Scientist: Our target is a peptidase S24/S26A/S26B/S26C domain-containing protein from Hydrocarboniphaga effusa. The site is a patch of loops and strands, and the binder is an antibody Fv.

Target: MDDVGISAIDIDRQLVRFPSRTFVAQIEGESMIEAGLLDKDFVVAERESHCRHGDIVVALVDGSVTVKYLRDENGEVFLRPANKAHTDIRPKRELQILGLVVGSFRKMV

Starting design: VH: QVQLQESGPGLVKPSQTLSLSCTVSGGSIDFDDYFWSWIRQYPGKGLEWIGYIRNSESPNYNPSLKSRITISQHTSENQFSLKLNSVTVADTAVYYCARIVRLGVQSAYLDIWGQGTMVTVSS VL: QSVLTQPPSASGSPGQSVTISCTGTSSDVGFNGYVSWYQHHPGKAPKLIISENSKRPSGVPDRFSGSKSGNTASLTVSGLQAEDEAEYYCSSNTYRLRVVFGGGTKLTVL

Predicted starting complex, target first:
């Protein structure tokens, strides 16, 4: 019998810092696999957060919602997948950052 | 403690270039934490953002003015400047410099403004 | 044309509260936007009075408050005083780091 971790962990307290401005989104596809975010994983995101270069964000770009790295290179703002088989997304019409990804979880069953 | 002061001519003739400087005191312009911006206000109207610059990076300009403006940083003089080419009477305005605090790609505000300088474009 | 919509004027009597609205879109005010508010007395430098939707810089009286709901930000001035008579501008940013202002609201203290 393995007895690892004897205290209860409240997932809400571990992942949710600001309940009134936190939401959950589900990953679809493989664009973030090199960041450890797999298809069907959930991300925990915060609204009204100061998002910077290198953050993982939930964004609306040209009509599609996606989870990507945020890049800000010399004033050019774009999205980068964590998957070498995918290419950077440079917005053509609009980019709206919906939230800062602060955590994730995966259901195994 | 940090203060901004605009300087330059108050009267400019049409077709000439308007040149303004903003002197930063009580702090250094050479830190990467801030953007340095120009804003103007037409008589009896609202504010119009002109553009900004950060430490040796390419400036970012209001698209409506981009073809006529140059913003430059002069680090050794702790100043930044605005040049507006081919002015007309429509460029008559109060010109402000201001410091932008940027906390992220969508989170910025102008925490310190200069007193403003009136520029009249007239023959 | 200002990107953000403010009423052109507002008024109140001393001691009352006045709320000034600033309406934009989901790409500047909305879901993850940050609105700032500036007080401008003619002949003086504009003064930052609210940043980050609701934060008050040091030295700004607590009768000034900011909030945001959906695509609309609000500045509330409570306990209205004669010195609050000024122009008030909201501001936000687009993702391309463009600064956008509202058209301004002239607040009159009756």

Colleague: All structures and binding effects here come from computation, not measurement. Binder residues carry HC or LC for heavy or light chain, and unprefixed residues are the target's. Numbering runs sequentially along each chain.

Scientist: What do HC Leu103Pro, HC Gly104Ser and LC Asn32Met do together?

Colleague: Their predicted effect is positive, so this becomes the baseline, our running best. In CDR-H3, HC Pro103 retains leucine's packing against His50 and backbone hydrogen bond to Arg52, while HC Ser104 adds packing and hydrogen bonding with His50. In CDR-L1, LC Met32 trades hydrogen bonds to the Glu48 and Ser49 backbone for nonpolar contact with Ile97. No replacement can take sole credit.

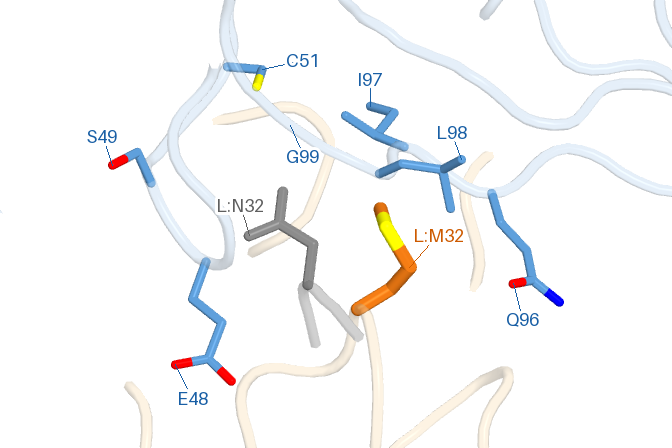
LC Asn32Met near Glu48, Ser49 and Ile97, with the old side chain gray, the new one orange and target residues blue. Only one of the repeated predictions is pictured each time, with dashes for its possible hydrogen bonds; only those that persist from model to model count as bonds in the text.

Scientist: How about HC Arg102Trp?

Colleague: The predicted effect is strongly negative. This CDR-H3 arginine forms a salt bridge with Asp72, which a bulky, neutral indole cannot make. That loss probably matters, although the variant cannot be placed reliably.

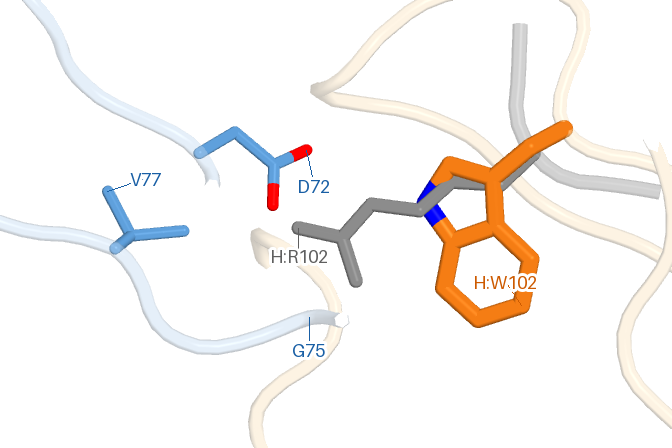
HC Arg102Trp, overlaid on the baseline pose, near Asp72, Gly75 and Val77.

Scientist: And HC Arg54Lys with LC Tyr95Phe and LC Arg96Pro?

Colleague: They come out neutral in the prediction, so the baseline stays. In CDR-L3, LC Phe95 still lies against Val77, Pro91 and Leu95 but leaves Glu94, and LC Pro96 loses arginine's hydrogen bond to the Pro91 backbone. In CDR-H2, HC Lys54 settles against Asn74 as its neighbours let go.

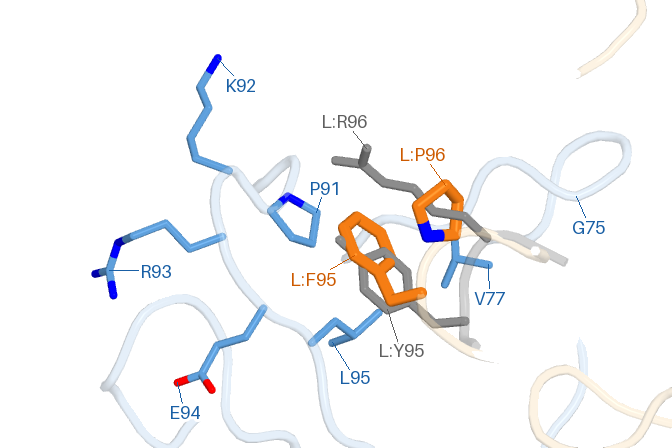
LC Tyr95Phe and LC Arg96Pro near Val77, Pro91, Glu94 and Leu95.

Scientist: What does HC Ser104Asp do?

Colleague: It has a negative predicted effect. Aspartate gives up serine's hydrogen bond to His50 and bonds to the Cys51 backbone, while HC Gln106 switches from the backbone of Ser49 and Cys51 to that of Ile97. A larger, charged group may disturb this local network.

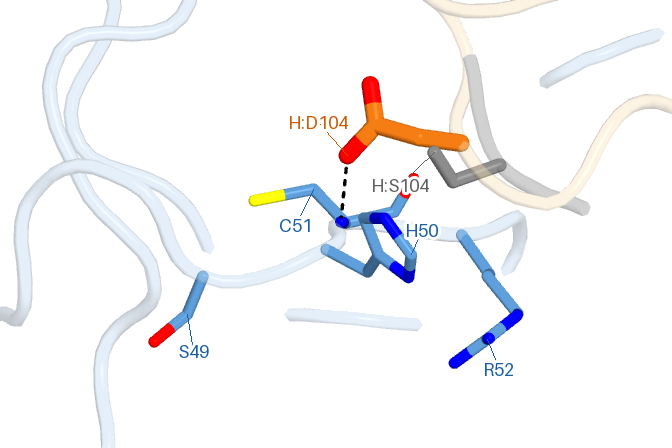
HC Ser104Asp beside Ser49, His50, Cys51 and Arg52.

Scientist: What if HC Ser104Asp comes with HC Pro103Ser and LC Tyr95Asp?

Colleague: Then the predicted effect is strongly negative, with no dependable pose. The baseline residues engage His50, Arg52 and the patch around Pro91 and Leu95. A carboxylate plausibly suits that largely nonpolar patch poorly, but this trial cannot separate the replacements.

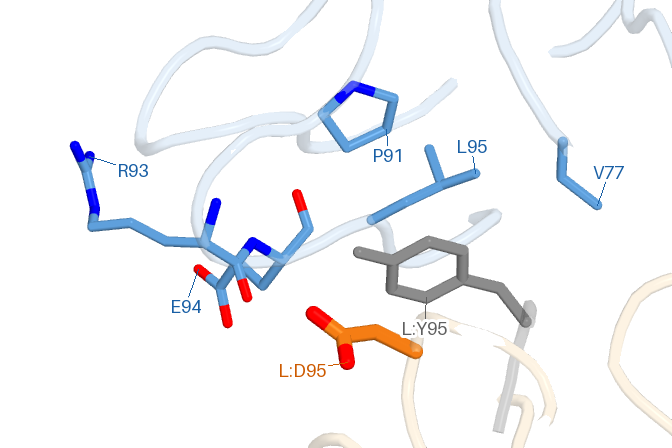
LC Tyr95Asp near Val77, Pro91, Glu94 and Leu95.

Scientist: What comes of HC Ser58Tyr?

Colleague: The predicted effect is neutral, and it is not kept. This CDR-H2 position swaps a backbone hydrogen bond to Asn74 for packing against it, while HC Glu57 loses its contact there.

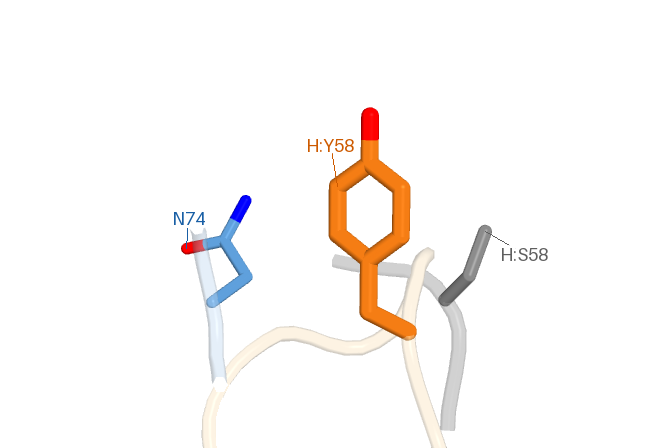
HC Ser58Tyr beside Asn74.

Scientist: And HC Arg54Met, in the same loop?

Colleague: That is also predicted to be neutral, leaving the baseline alone. Both side chains only graze Asn74. HC Ser58 loses its bond to Asn74 and LC Phe31 its contact with Leu98, apparently at little cost.

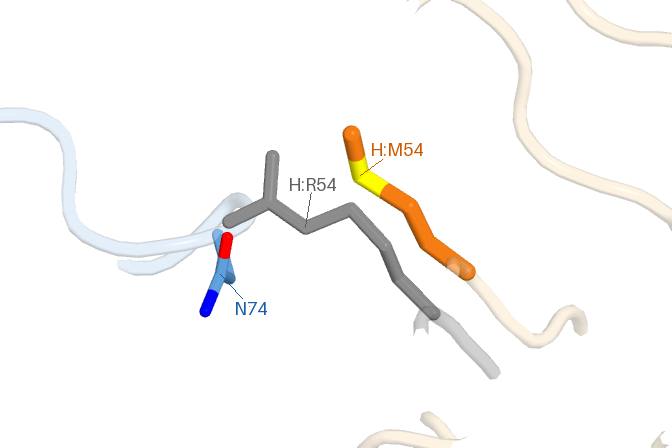
HC Arg54Met beside Asn74.

Scientist: How do LC Phe31Ile and LC Glu52Val fare?

Colleague: The pair's predicted effect is negative. In the baseline, LC Phe31 in CDR-L1 rests on Gln96 and Leu98, and LC Glu52 in CDR-L2 hydrogen-bonds to His50. Valine's side chain cannot make that bond, but the new pose is uncertain and either replacement could be responsible.

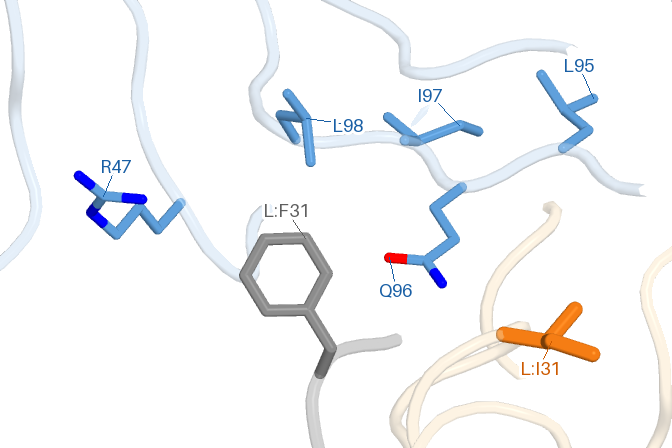
LC Phe31Ile, overlaid on the baseline pose, near Arg47, Gln96 and Leu98.

Scientist: What about LC Phe31Tyr alone?

Colleague: A neutral effect is predicted, so phenylalanine stays. Tyrosine holds on to Gln96 but not Leu98, again suggesting that the Leu98 contact is dispensable.

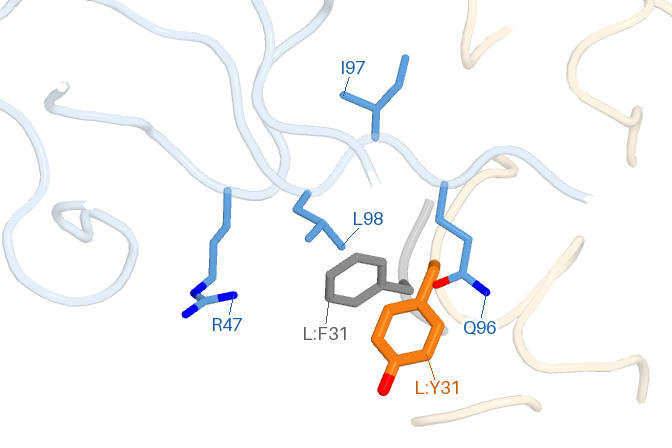
LC Phe31Tyr near Arg47, Gln96 and Leu98.

Scientist: What happens with HC Pro103Ala and HC Ser104Gln?

Colleague: The computed effect is strongly negative. The baseline pair engages His50 and Arg52, whereas the variant has no trustworthy placement. Losing proline's rigidity or lengthening its neighbour might spoil the loop's fit.

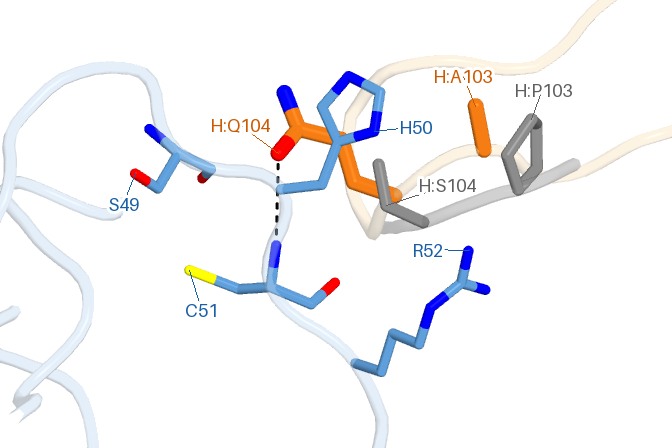
HC Pro103Ala and HC Ser104Gln near His50, Cys51 and Arg52.

Scientist: And LC Ser27Thr with LC Leu97Met?

Colleague: Their predicted effect is neutral, and neither carries forward. In CDR-L1, threonine turns a glancing contact with Gln96 into packing. In CDR-L3, leucine only brushes Gly75, and methionine finds no lasting partner.

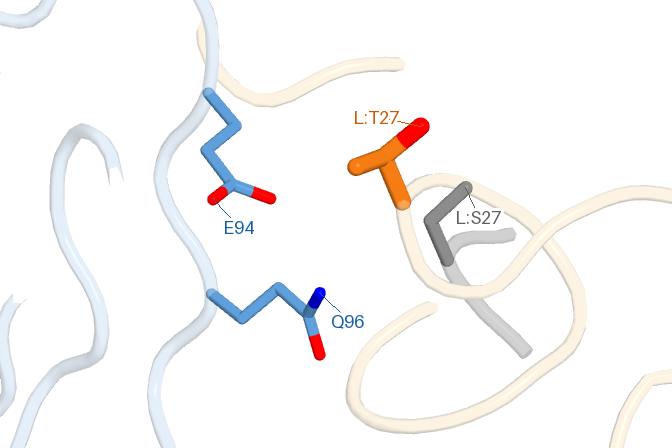
LC Ser27Thr near Glu94 and Gln96.

Scientist: How does the trial of HC Glu57Ser and HC Ser104Thr go?

Colleague: It gives a strongly negative predicted effect. The old residues contact Asn74 and His50, respectively, and the new contacts cannot be assigned with confidence. Other trials lose the HC Glu57 contact harmlessly, so crowding by threonine's extra methyl is a plausible but unisolated cause.

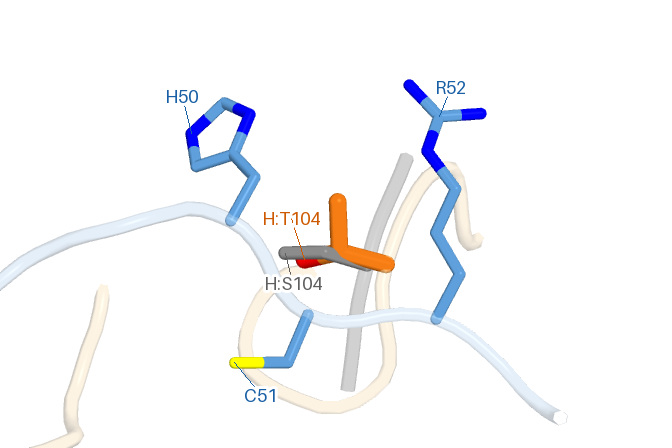
HC Ser104Thr beside His50, Cys51 and Arg52.

Scientist: What about HC Phe35Tyr with LC Tyr34Phe?

Colleague: The predicted effect is positive, and both enter the baseline. In CDR-L1, LC Phe34 loses tyrosine's hydrogen bonds to His50 and the Glu48 backbone but packs against both residues, so the ring may be enough. In CDR-H1, HC Tyr35 loses phenylalanine's contact with Asn74. These contacts do not clearly explain the gain or assign it to either replacement.

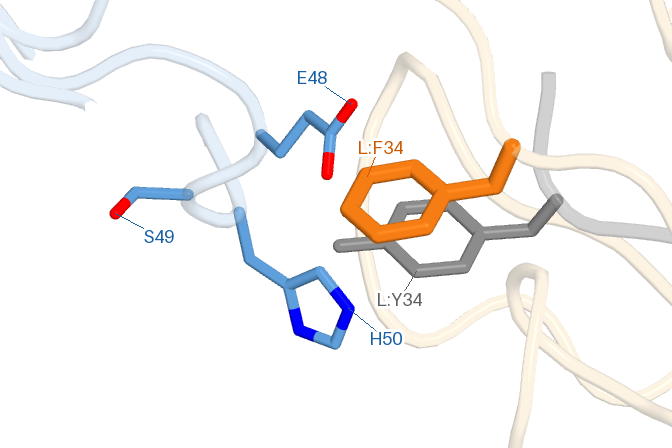
LC Tyr34Phe beside Glu48, Ser49 and His50.

Scientist: What does LC Asn93Ile do?

Colleague: Its effect is positive in the prediction, and it is kept. Neither residue at this CDR-L3 position touches the target steadily. However, LC Tyr95 gains packing on Arg93 and a hydrogen bond to its backbone, and LC Arg96 bonds to the Lys92 backbone. Isoleucine may help indirectly by shaping the loop.

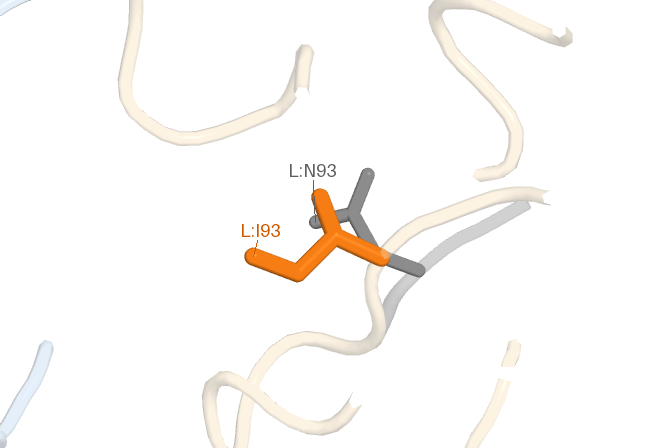
LC Asn93Ile, with no target residue near enough to draw.

Scientist: And HC Gln106Asn?

Colleague: A positive predicted effect makes this the new baseline. The shorter CDR-H3 amide preserves the hydrogen bonds to the Ser49 and Cys51 backbone and adds packing against Ile97. LC Met32 also regains its packing there, while LC Phe31 leaves Gln96. The shorter reach may allow a snugger fit.

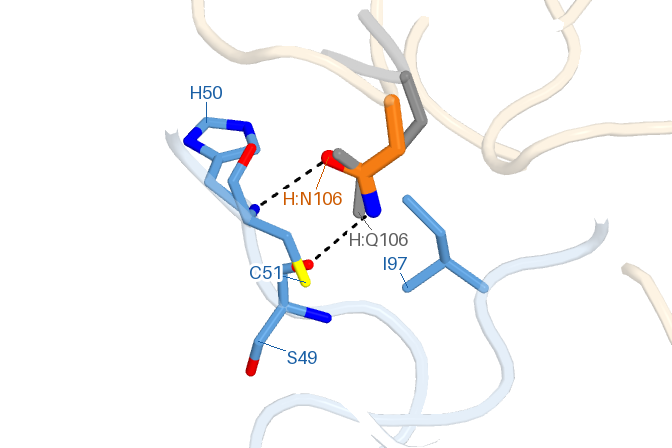
HC Gln106Asn among Ser49, His50, Cys51 and Ile97.

Scientist: How about HC Ser104Asn with LC Tyr95Met?

Colleague: Together their predicted effect is strongly negative. Where serine now only packs against His50, asparagine adds hydrogen bonds to His50 and Arg52, but HC Pro103 loses its backbone bond to Arg52. LC Met95 lies along Pro91 through Leu95 without tyrosine's bond to the Lys92 backbone. The lost bonds may outweigh the added contacts.

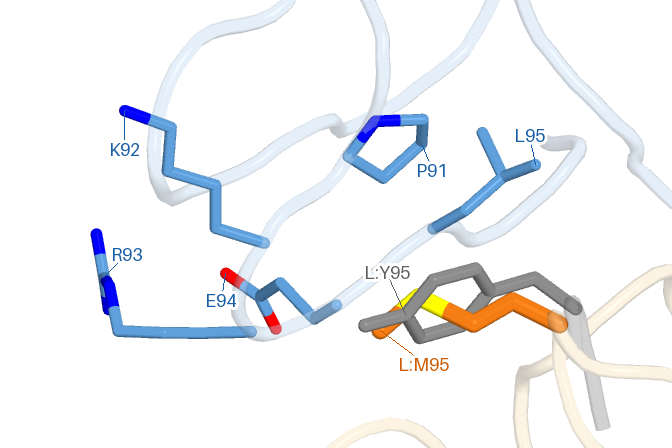
LC Tyr95Met along Pro91, Lys92, Arg93, Glu94 and Leu95.

Scientist: What comes of LC Glu52Ser?

Colleague: The predicted effect is negative. Glutamate packs against His50 and hydrogen-bonds to it, whereas serine hardly reaches it. HC Ser104 recovers a bond to His50, apparently without making up the loss.

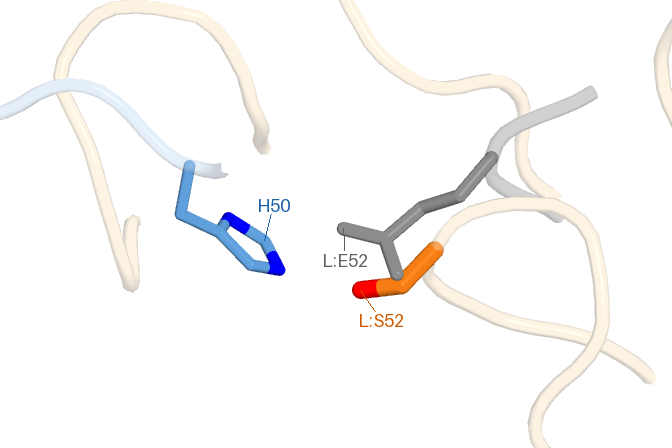
LC Glu52Ser beside His50.

Scientist: Which design is best overall?

Colleague: The one carrying HC Phe35Tyr, HC Leu103Pro, HC Gly104Ser, HC Gln106Asn, LC Asn32Met, LC Tyr34Phe and LC Asn93Ile. Relative to the start, the predicted effect is strongly positive, and the interface is modelled with confidence.

Final design: VH: QVQLQESGPGLVKPSQTLSLSCTVSGGSIDFDDYYWSWIRQYPGKGLEWIGYIRNSESPNYNPSLKSRITISQHTSENQFSLKLNSVTVADTAVYYCARIVRPSVNSAYLDIWGQGTMVTVSS VL: QSVLTQPPSASGSPGQSVTISCTGTSSDVGFMGFVSWYQHHPGKAPKLIISENSKRPSGVPDRFSGSKSGNTASLTVSGLQAEDEAEYYCSSITYRLRVVFGGGTKLTVL

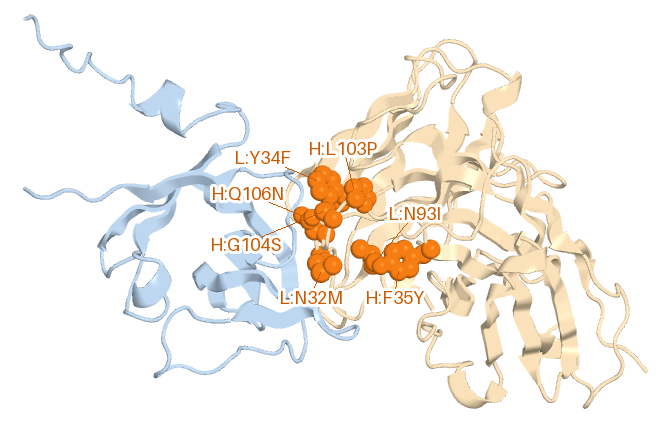
The whole final complex, with the target pale blue, the binder pale orange and side chains that differ from the start as orange spheres.

Scientist: So what does this target want from a binder?

Colleague: The predictions favor a CDR-H3 fitted closely along Ser49 to Arg52. That means HC Arg102 offering a positive charge to Asp72, rigid HC Pro103 and small HC Ser104 against His50, and a short amide at HC Asn106. HC Val105, never varied, pairs backbones with Cys51 and packs against Leu70 and Val77.

In the light chain, they favor LC Glu52 reaching His50, nonpolar LC Met32 on Ile97, and aromatic rings at LC Phe34, by His50, and LC Tyr95, by Pro91 and Leu95, although those last three positions change only in combinations. Hydrophobic LC Ile93 appears to help without touching the target.

They disfavor tryptophan in place of HC Arg102 and shortening LC Glu52, and every trial that enlarges HC Ser104 fares worse. CDR-H2 replacements around Asn74 bring no predicted gain.